The starting design is a nanobody set against a largely helical face of its target, a VapC family toxin from a type II toxin-antitoxin system of an Actinomycetes bacterium.

Target: MTFLDAYGLIALVVDGPAADEVQALLRSGDGRVVTVNLAEAVDVATRVHGASGKDLRSVIEPLLLSRSLVSVVSDEQQAWVAGELRAQHYDRRAQALSLADCFLIAHALADGAAIATADPAVAHVARVENVDLVPLPDSAGRRP

Starting nanobody: EVQLVESGGGLVQAGGSLRLSCVASGIILDDFFHAWYRQPPGNERDWVATIIGSSTFYADSVKGRFTVSRDNAKNTLYLQMNSLEPEDTATYYCWDLERNIWGQGTLVTVSS

Numbering runs sequentially along each chain and follows no antibody scheme. All structures and outcomes here are computed, not measured, so the predicted effects on binding may be mistaken.

The nanobody's F33, W47, T50, I52, F57 and W95 gather around the target's helical stretch from S58 to S66, while its F32 lies against the target's L26, R27 and L63. Salt bridges join the nanobody's D30 and E98 to the target's R27, and its framework R45 and D46 to the target's D55 and K54. Each variant carries substitutions in the nanobody and is compared with the template, the best design so far.

## L97R

What happens when L97 in CDR3 becomes arginine? The variant is less likely to bind, by the model. Leucine touches the target's L12. Arginine keeps that contact and adds a salt bridge to the target's D15 and a hydrogen bond to Q23, while the nanobody's F33 loses the target's P62. Despite other small gains nearby, the new bonds may not repay the cost of drawing a charge out of water.

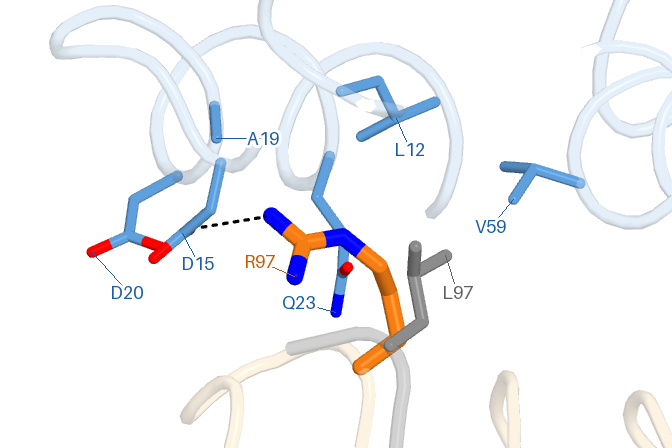
L97R near the target's L12, D15 and Q23, with the old side chain gray, the new one orange and target residues blue. The close-ups each come from a single predicted structure, whose polar contacts are dashed; a bond that most other predictions lack is treated as absent in the text.

## F33K and L97F

How does the design fare with F33K in CDR1 and L97F in CDR3? The model finds it far less likely to bind and cannot place it reliably. F33 normally covers the target's V59, P62 and L63, and L97 meets L12. A charged lysine seems ill suited to that nonpolar patch, though the substitutions are not separated here.

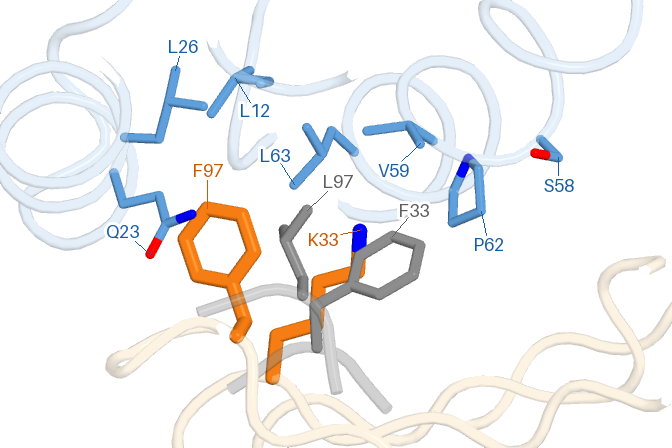
F33K and L97F with the target's L12, V59, P62 and L63.

## E98N

Does E98N in CDR3 make a difference? By the model, binding is about as likely as before, and the template stays. Glutamate rests against the target's Q23 and forms a salt bridge with R27, whereas asparagine only grazes D20, Q23 and R27. That bridge appears dispensable, perhaps because the nanobody's D30 also pairs with this arginine.

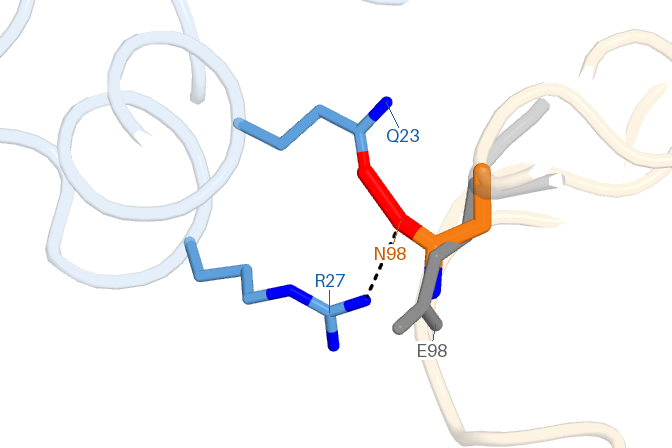
E98N beside the target's Q23 and R27.

## F33M

What follows from F33M in CDR1? The modelled likelihood of binding is essentially unchanged, and the substitution is not kept. Methionine reaches the same V59, P62 and L63 on the target as phenylalanine, suggesting that a long nonpolar chain can stand in for the ring.

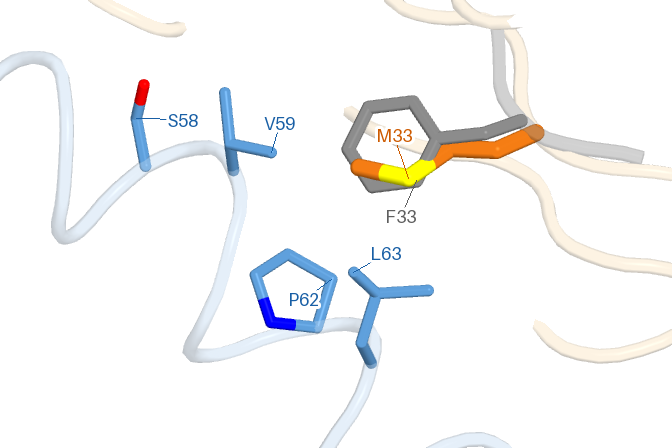
F33M among the target's V59, P62 and L63.

## D30G and T50I

And D30G in CDR1 with T50I in CDR2? This pair is much less likely to bind in the model, which settles on no dependable arrangement. Glycine removes the side chain that bridges to the target's R27, and isoleucine puts a larger, wholly nonpolar group where threonine meets the target's P62. Either could be responsible.

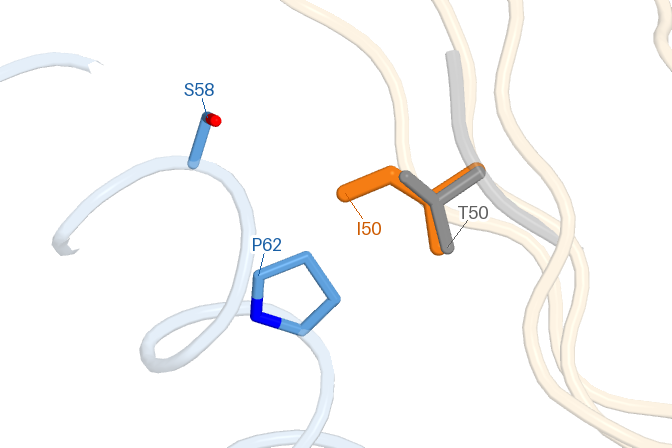
T50I near the target's S58 and P62, overlaid on the template's pose.

## T50Q and F57Y

What do T50Q and F57Y, both in CDR2, do together? They make binding far less likely, by the model, and leave the complex uncertain. In the template both positions touch the target's P62, and F57 also reaches L65 and S66. Each replacement is longer and ends in a polar group, which may be awkward around proline and leucine.

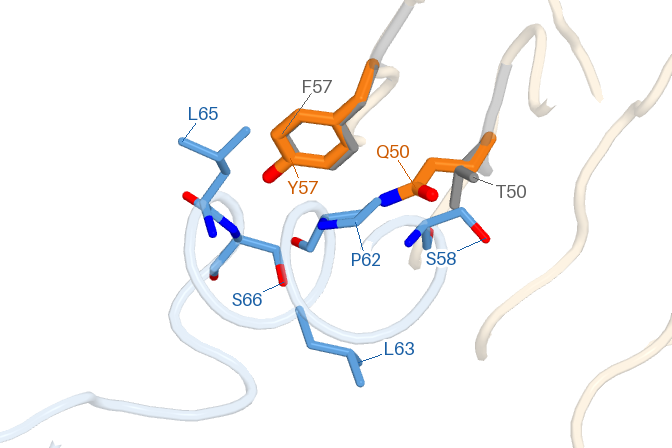
T50Q and F57Y by the target's P62, L65 and S66, overlaid on the template's pose.

## F32A

What comes of F32A in CDR1? The predicted chance of binding falls sharply, and no trustworthy placement emerges. Phenylalanine spans the target's L26, R27 and L63, which alanine's methyl group is too short to do. As this is the only substitution, bulk at position 32 looks central to the interface.

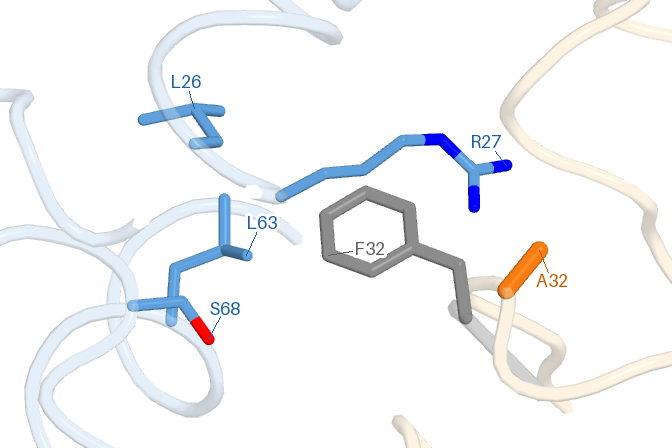
F32A facing the target's L26, R27 and L63, overlaid on the template's pose.

## D30E and I52Y

How do D30E in CDR1 and I52Y in CDR2 turn out? By the model, the variant is far less likely to bind, and its position on the target is unresolved. Glutamate keeps the charge that pairs with the target's R27, but on a longer arm. Tyrosine puts a large ring where isoleucine fits against the target's P62 and L63. Crowding there is plausible, though untested on its own.

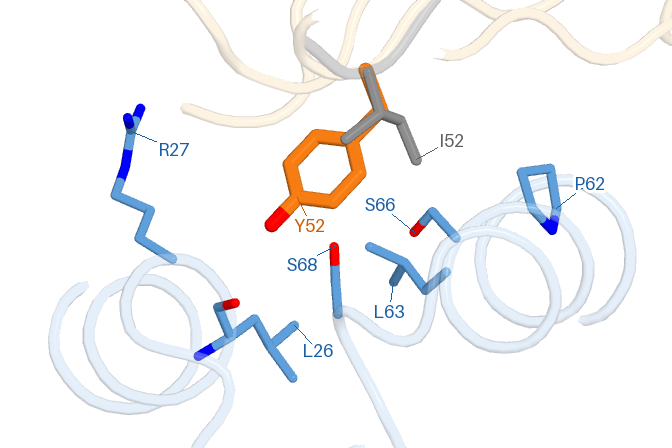
I52Y near the target's P62, L63 and S66, overlaid on the template's pose.

## L97H

What about L97H in CDR3? Binding becomes much less likely in the model, with no convincing complex. Leucine's nonpolar contact with the target's L12 is handed to a rigid, polar ring. Taken with L97R, this suggests that the position prefers a hydrophobic side chain.

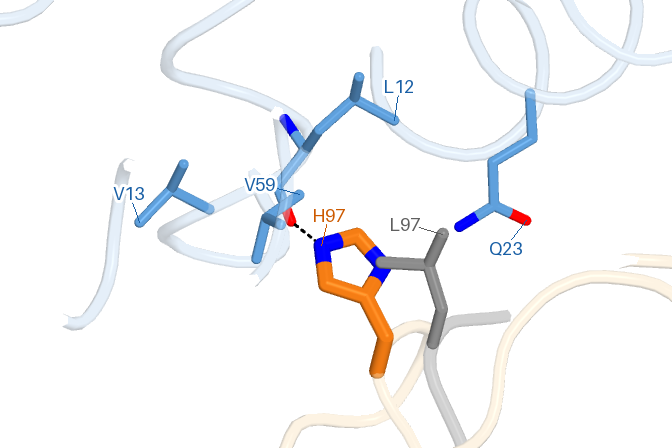
L97H near the target's L12, Q23 and V59.

## F33Y

What is the effect of F33Y in CDR1? The variant is more likely to bind, by the model, and becomes the template. Tyrosine stays against the target's V59 and L63 and adds hydrogen bonding to the backbone of S58 and V59. Contact with the target's P62 slips, and the nanobody's R45 loses its salt bridge to the target's D55. The gain probably comes from a hydroxyl that finds backbone partners while the ring still covers nonpolar surface.

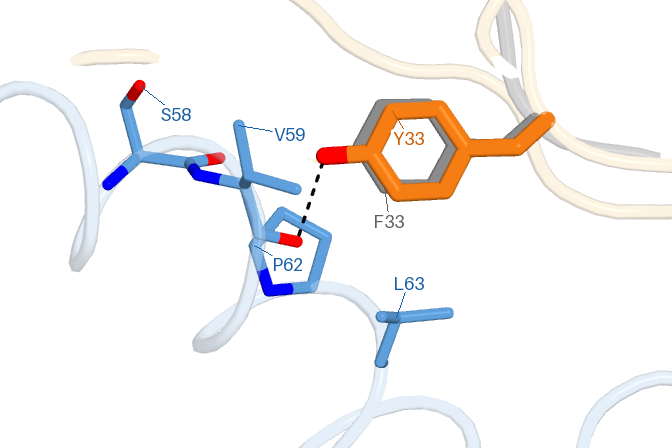
F33Y with the target's S58, V59, P62 and L63.

## Y33A and F57D

Where do Y33A in CDR1 and F57D in CDR2 lead? The model rates the result far less likely to bind and cannot fix its orientation. Alanine gives up tyrosine's ring and its bonds to the target's backbone, while aspartate brings a charge to the target's P62, L65 and S66. Both plausibly hurt, in unknown shares.

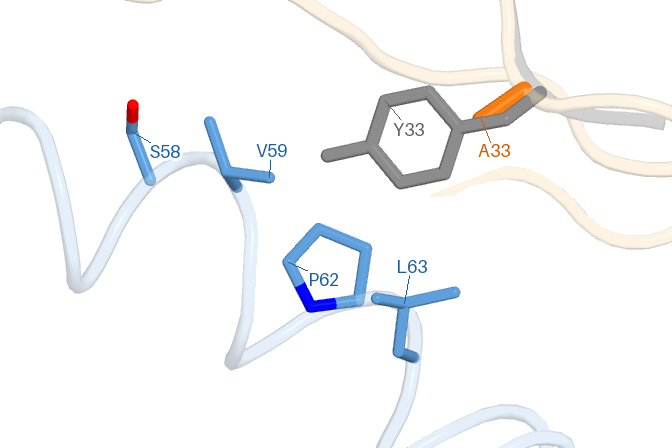
Y33A by the target's S58, V59 and L63, overlaid on the template's pose.

## F57G and L97D

How does F57G in CDR2 fare with L97D in CDR3? Binding is far less likely, by the model, and the predicted arrangement is unreliable. Glycine strips the ring from the target's P62, L65 and S66, and aspartate replaces the leucine next to the target's L12. Losing hydrophobic cover in both places is a reasonable explanation.

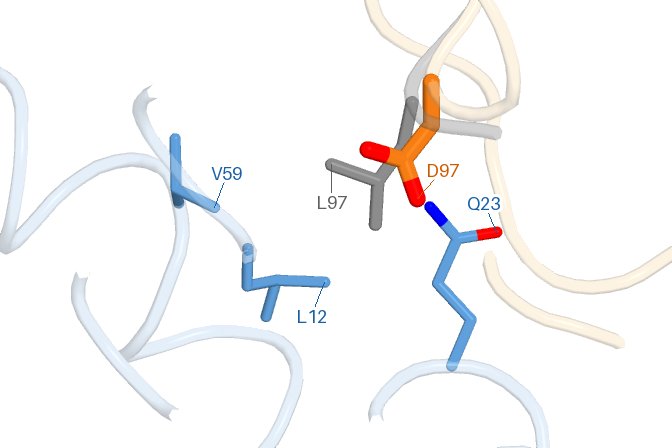
L97D near the target's L12, Q23 and V59, overlaid on the template's pose.

## E98S and N100Q

What do E98S and N100Q bring to CDR3? The model judges this variant more likely to bind, so both join Y33 in the template. Serine trades the salt bridge with the target's R27 for a hydrogen bond. Where asparagine simply touches the target's D15, glutamine lies against L12 and D15 and hydrogen bonds to the backbone of A11, L12 and D15. Its extra reach may be what helps, but neither substitution is tested alone.

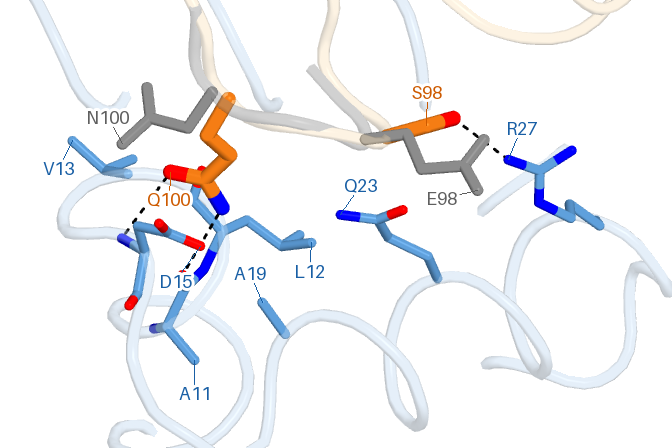
E98S and N100Q with the target's A11, L12, D15 and R27.

## L97F and S98T

Do L97F and S98T in CDR3 change the picture? The variant is about as likely to bind as the template, by the model, and neither is carried forward. Phenylalanine keeps leucine's contact with the target's L12 and the backbone hydrogen bond to Q23, and spreads onto Q23, L26, V59 and L63. Threonine bonds to the target's R27 as serine does. The contacts do not explain why wider coverage brings no gain. Still, F97 is tolerated here, which points toward lysine as the trouble in the F33K pair.

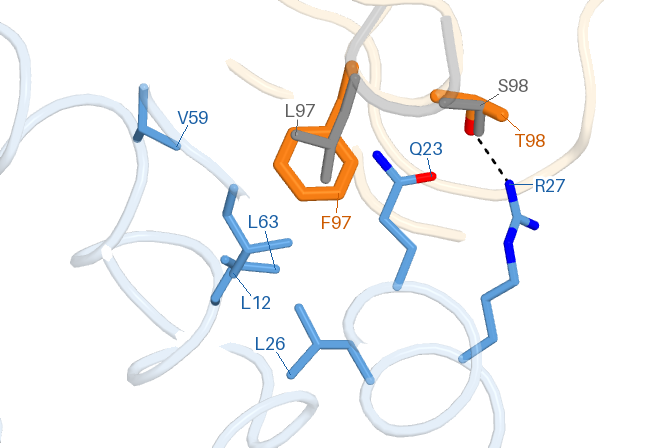
L97F and S98T among the target's L12, Q23, L26, R27, V59 and L63.

## F32Y

What does F32Y do in CDR1? It leaves the design less likely to bind, by the model. Tyrosine retains the target's L26 and R27 but loses L63. Unlike the hydroxyl at position 33, this one gains no hydrogen bond with the target, and it may shift the ring away from the leucine.

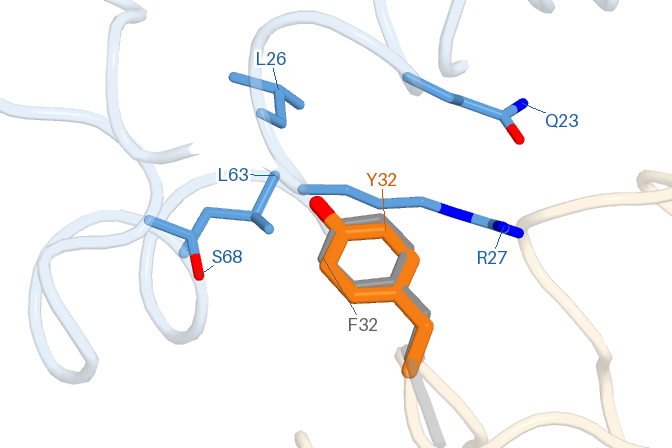
F32Y beside the target's L26, R27 and L63.

## T50I and S98T

What results from T50I in CDR2 with S98T in CDR3? By the model, the variant is much less likely to bind. Isoleucine still touches the target's P62, and T98 keeps the bond to R27 while its backbone bonds to Q23. Elsewhere, the nanobody's Y33 loses the target's V59, its W47 moves from the target's S58 to L65, and its Y37 switches to the backbone of S58.

Since S98T is tolerated alongside L97F, and T50I also features in the setback with D30G, isoleucine is the likelier cause. Its bulk may unsettle the neighboring rings.

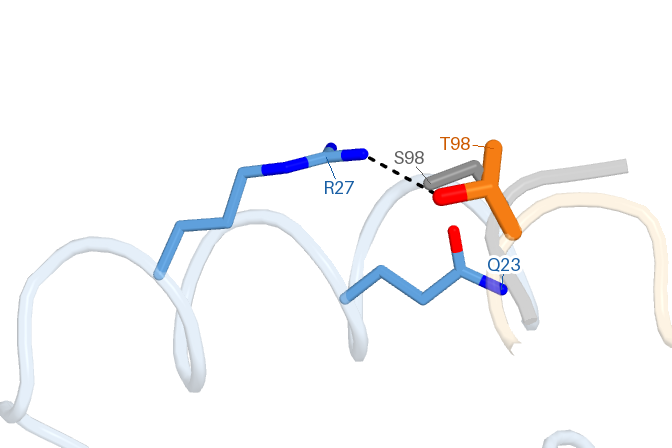
S98T next to the target's Q23 and R27.

## F32Y and Y33I

How do F32Y and Y33I combine in CDR1? The modelled chance of binding drops steeply, and the nanobody has no well-defined seat. F32Y is already unfavorable alone. Isoleucine cannot make tyrosine's side-chain bonds to the backbone of the target's S58 and V59, and its short, branched shape may cover V59, P62 and L63 poorly.

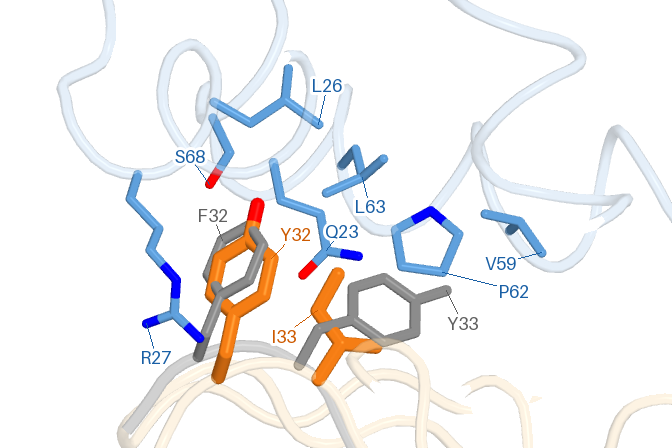
F32Y and Y33I with the target's L26, R27, V59, P62 and L63.

## F32W and S55E

What happens with F32W in CDR1 and S55E in CDR2? This variant is more likely to bind, by the model, and takes over as the template. Tryptophan keeps the target's L26, R27 and L63 and extends to S68. Glutamate touches the target's S66, where serine has no lasting contact. Meanwhile the nanobody's I52 loses the target's S66, and its S98 loses the bond to R27. A broader ring plausibly suits this patch, but the credit belongs to the pair.

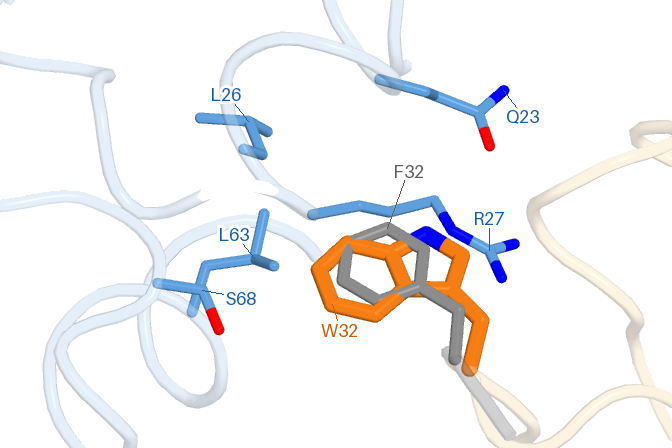
F32W among the target's L26, R27, L63 and S68.

## What the target wants

The best design overall carries F32W, F33Y, S55E, E98S and N100Q. By the model it is far more likely to bind than the starting nanobody, and its interface is predicted with confidence.

Final nanobody: EVQLVESGGGLVQAGGSLRLSCVASGIILDDWYHAWYRQPPGNERDWVATIIGSETFYADSVKGRFTVSRDNAKNTLYLQMNSLEPEDTATYYCWDLSRQIWGQGTLVTVSS

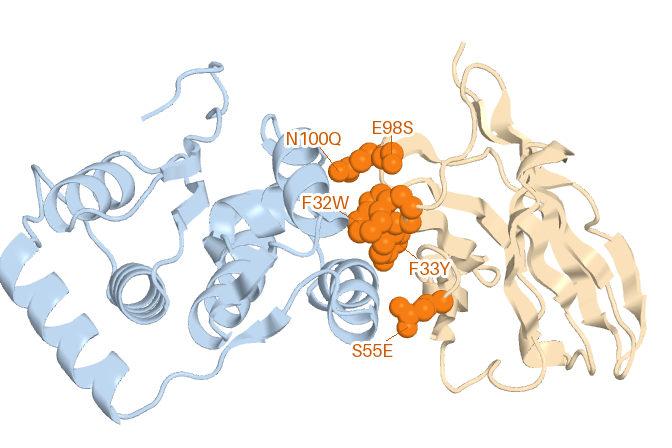
The whole final complex, with the target pale blue, the nanobody pale orange and side chains that differ from the start as orange spheres.

The predictions favor large rings in CDR1. Position 32 wants phenylalanine or tryptophan across the target's L26, R27 and L63. Position 33 does best with tyrosine, which covers the target's V59, P62 and L63 and bonds to the helix backbone, though methionine matches the original phenylalanine.

In CDR2, the favored designs keep T50, I52 and F57 around the target's P62, although these are only ever changed in pairs. The nanobody's Y37, W47 and W95 support the same helix, and its D30 and D46 keep their salt bridges to the target's R27 and K54. In CDR3, the predictions favor leucine or phenylalanine at 97 and, with serine at 98, a glutamine at 100 that reaches the target's backbone at L12 and D15. Position 98 needs no charge.

The predictions argue against alanine or tyrosine at 32 and polar or charged side chains at 97. Less certainly, they disfavor a small, branched or charged residue at 33, added bulk at 50 or 52, and removal of the ring at 57.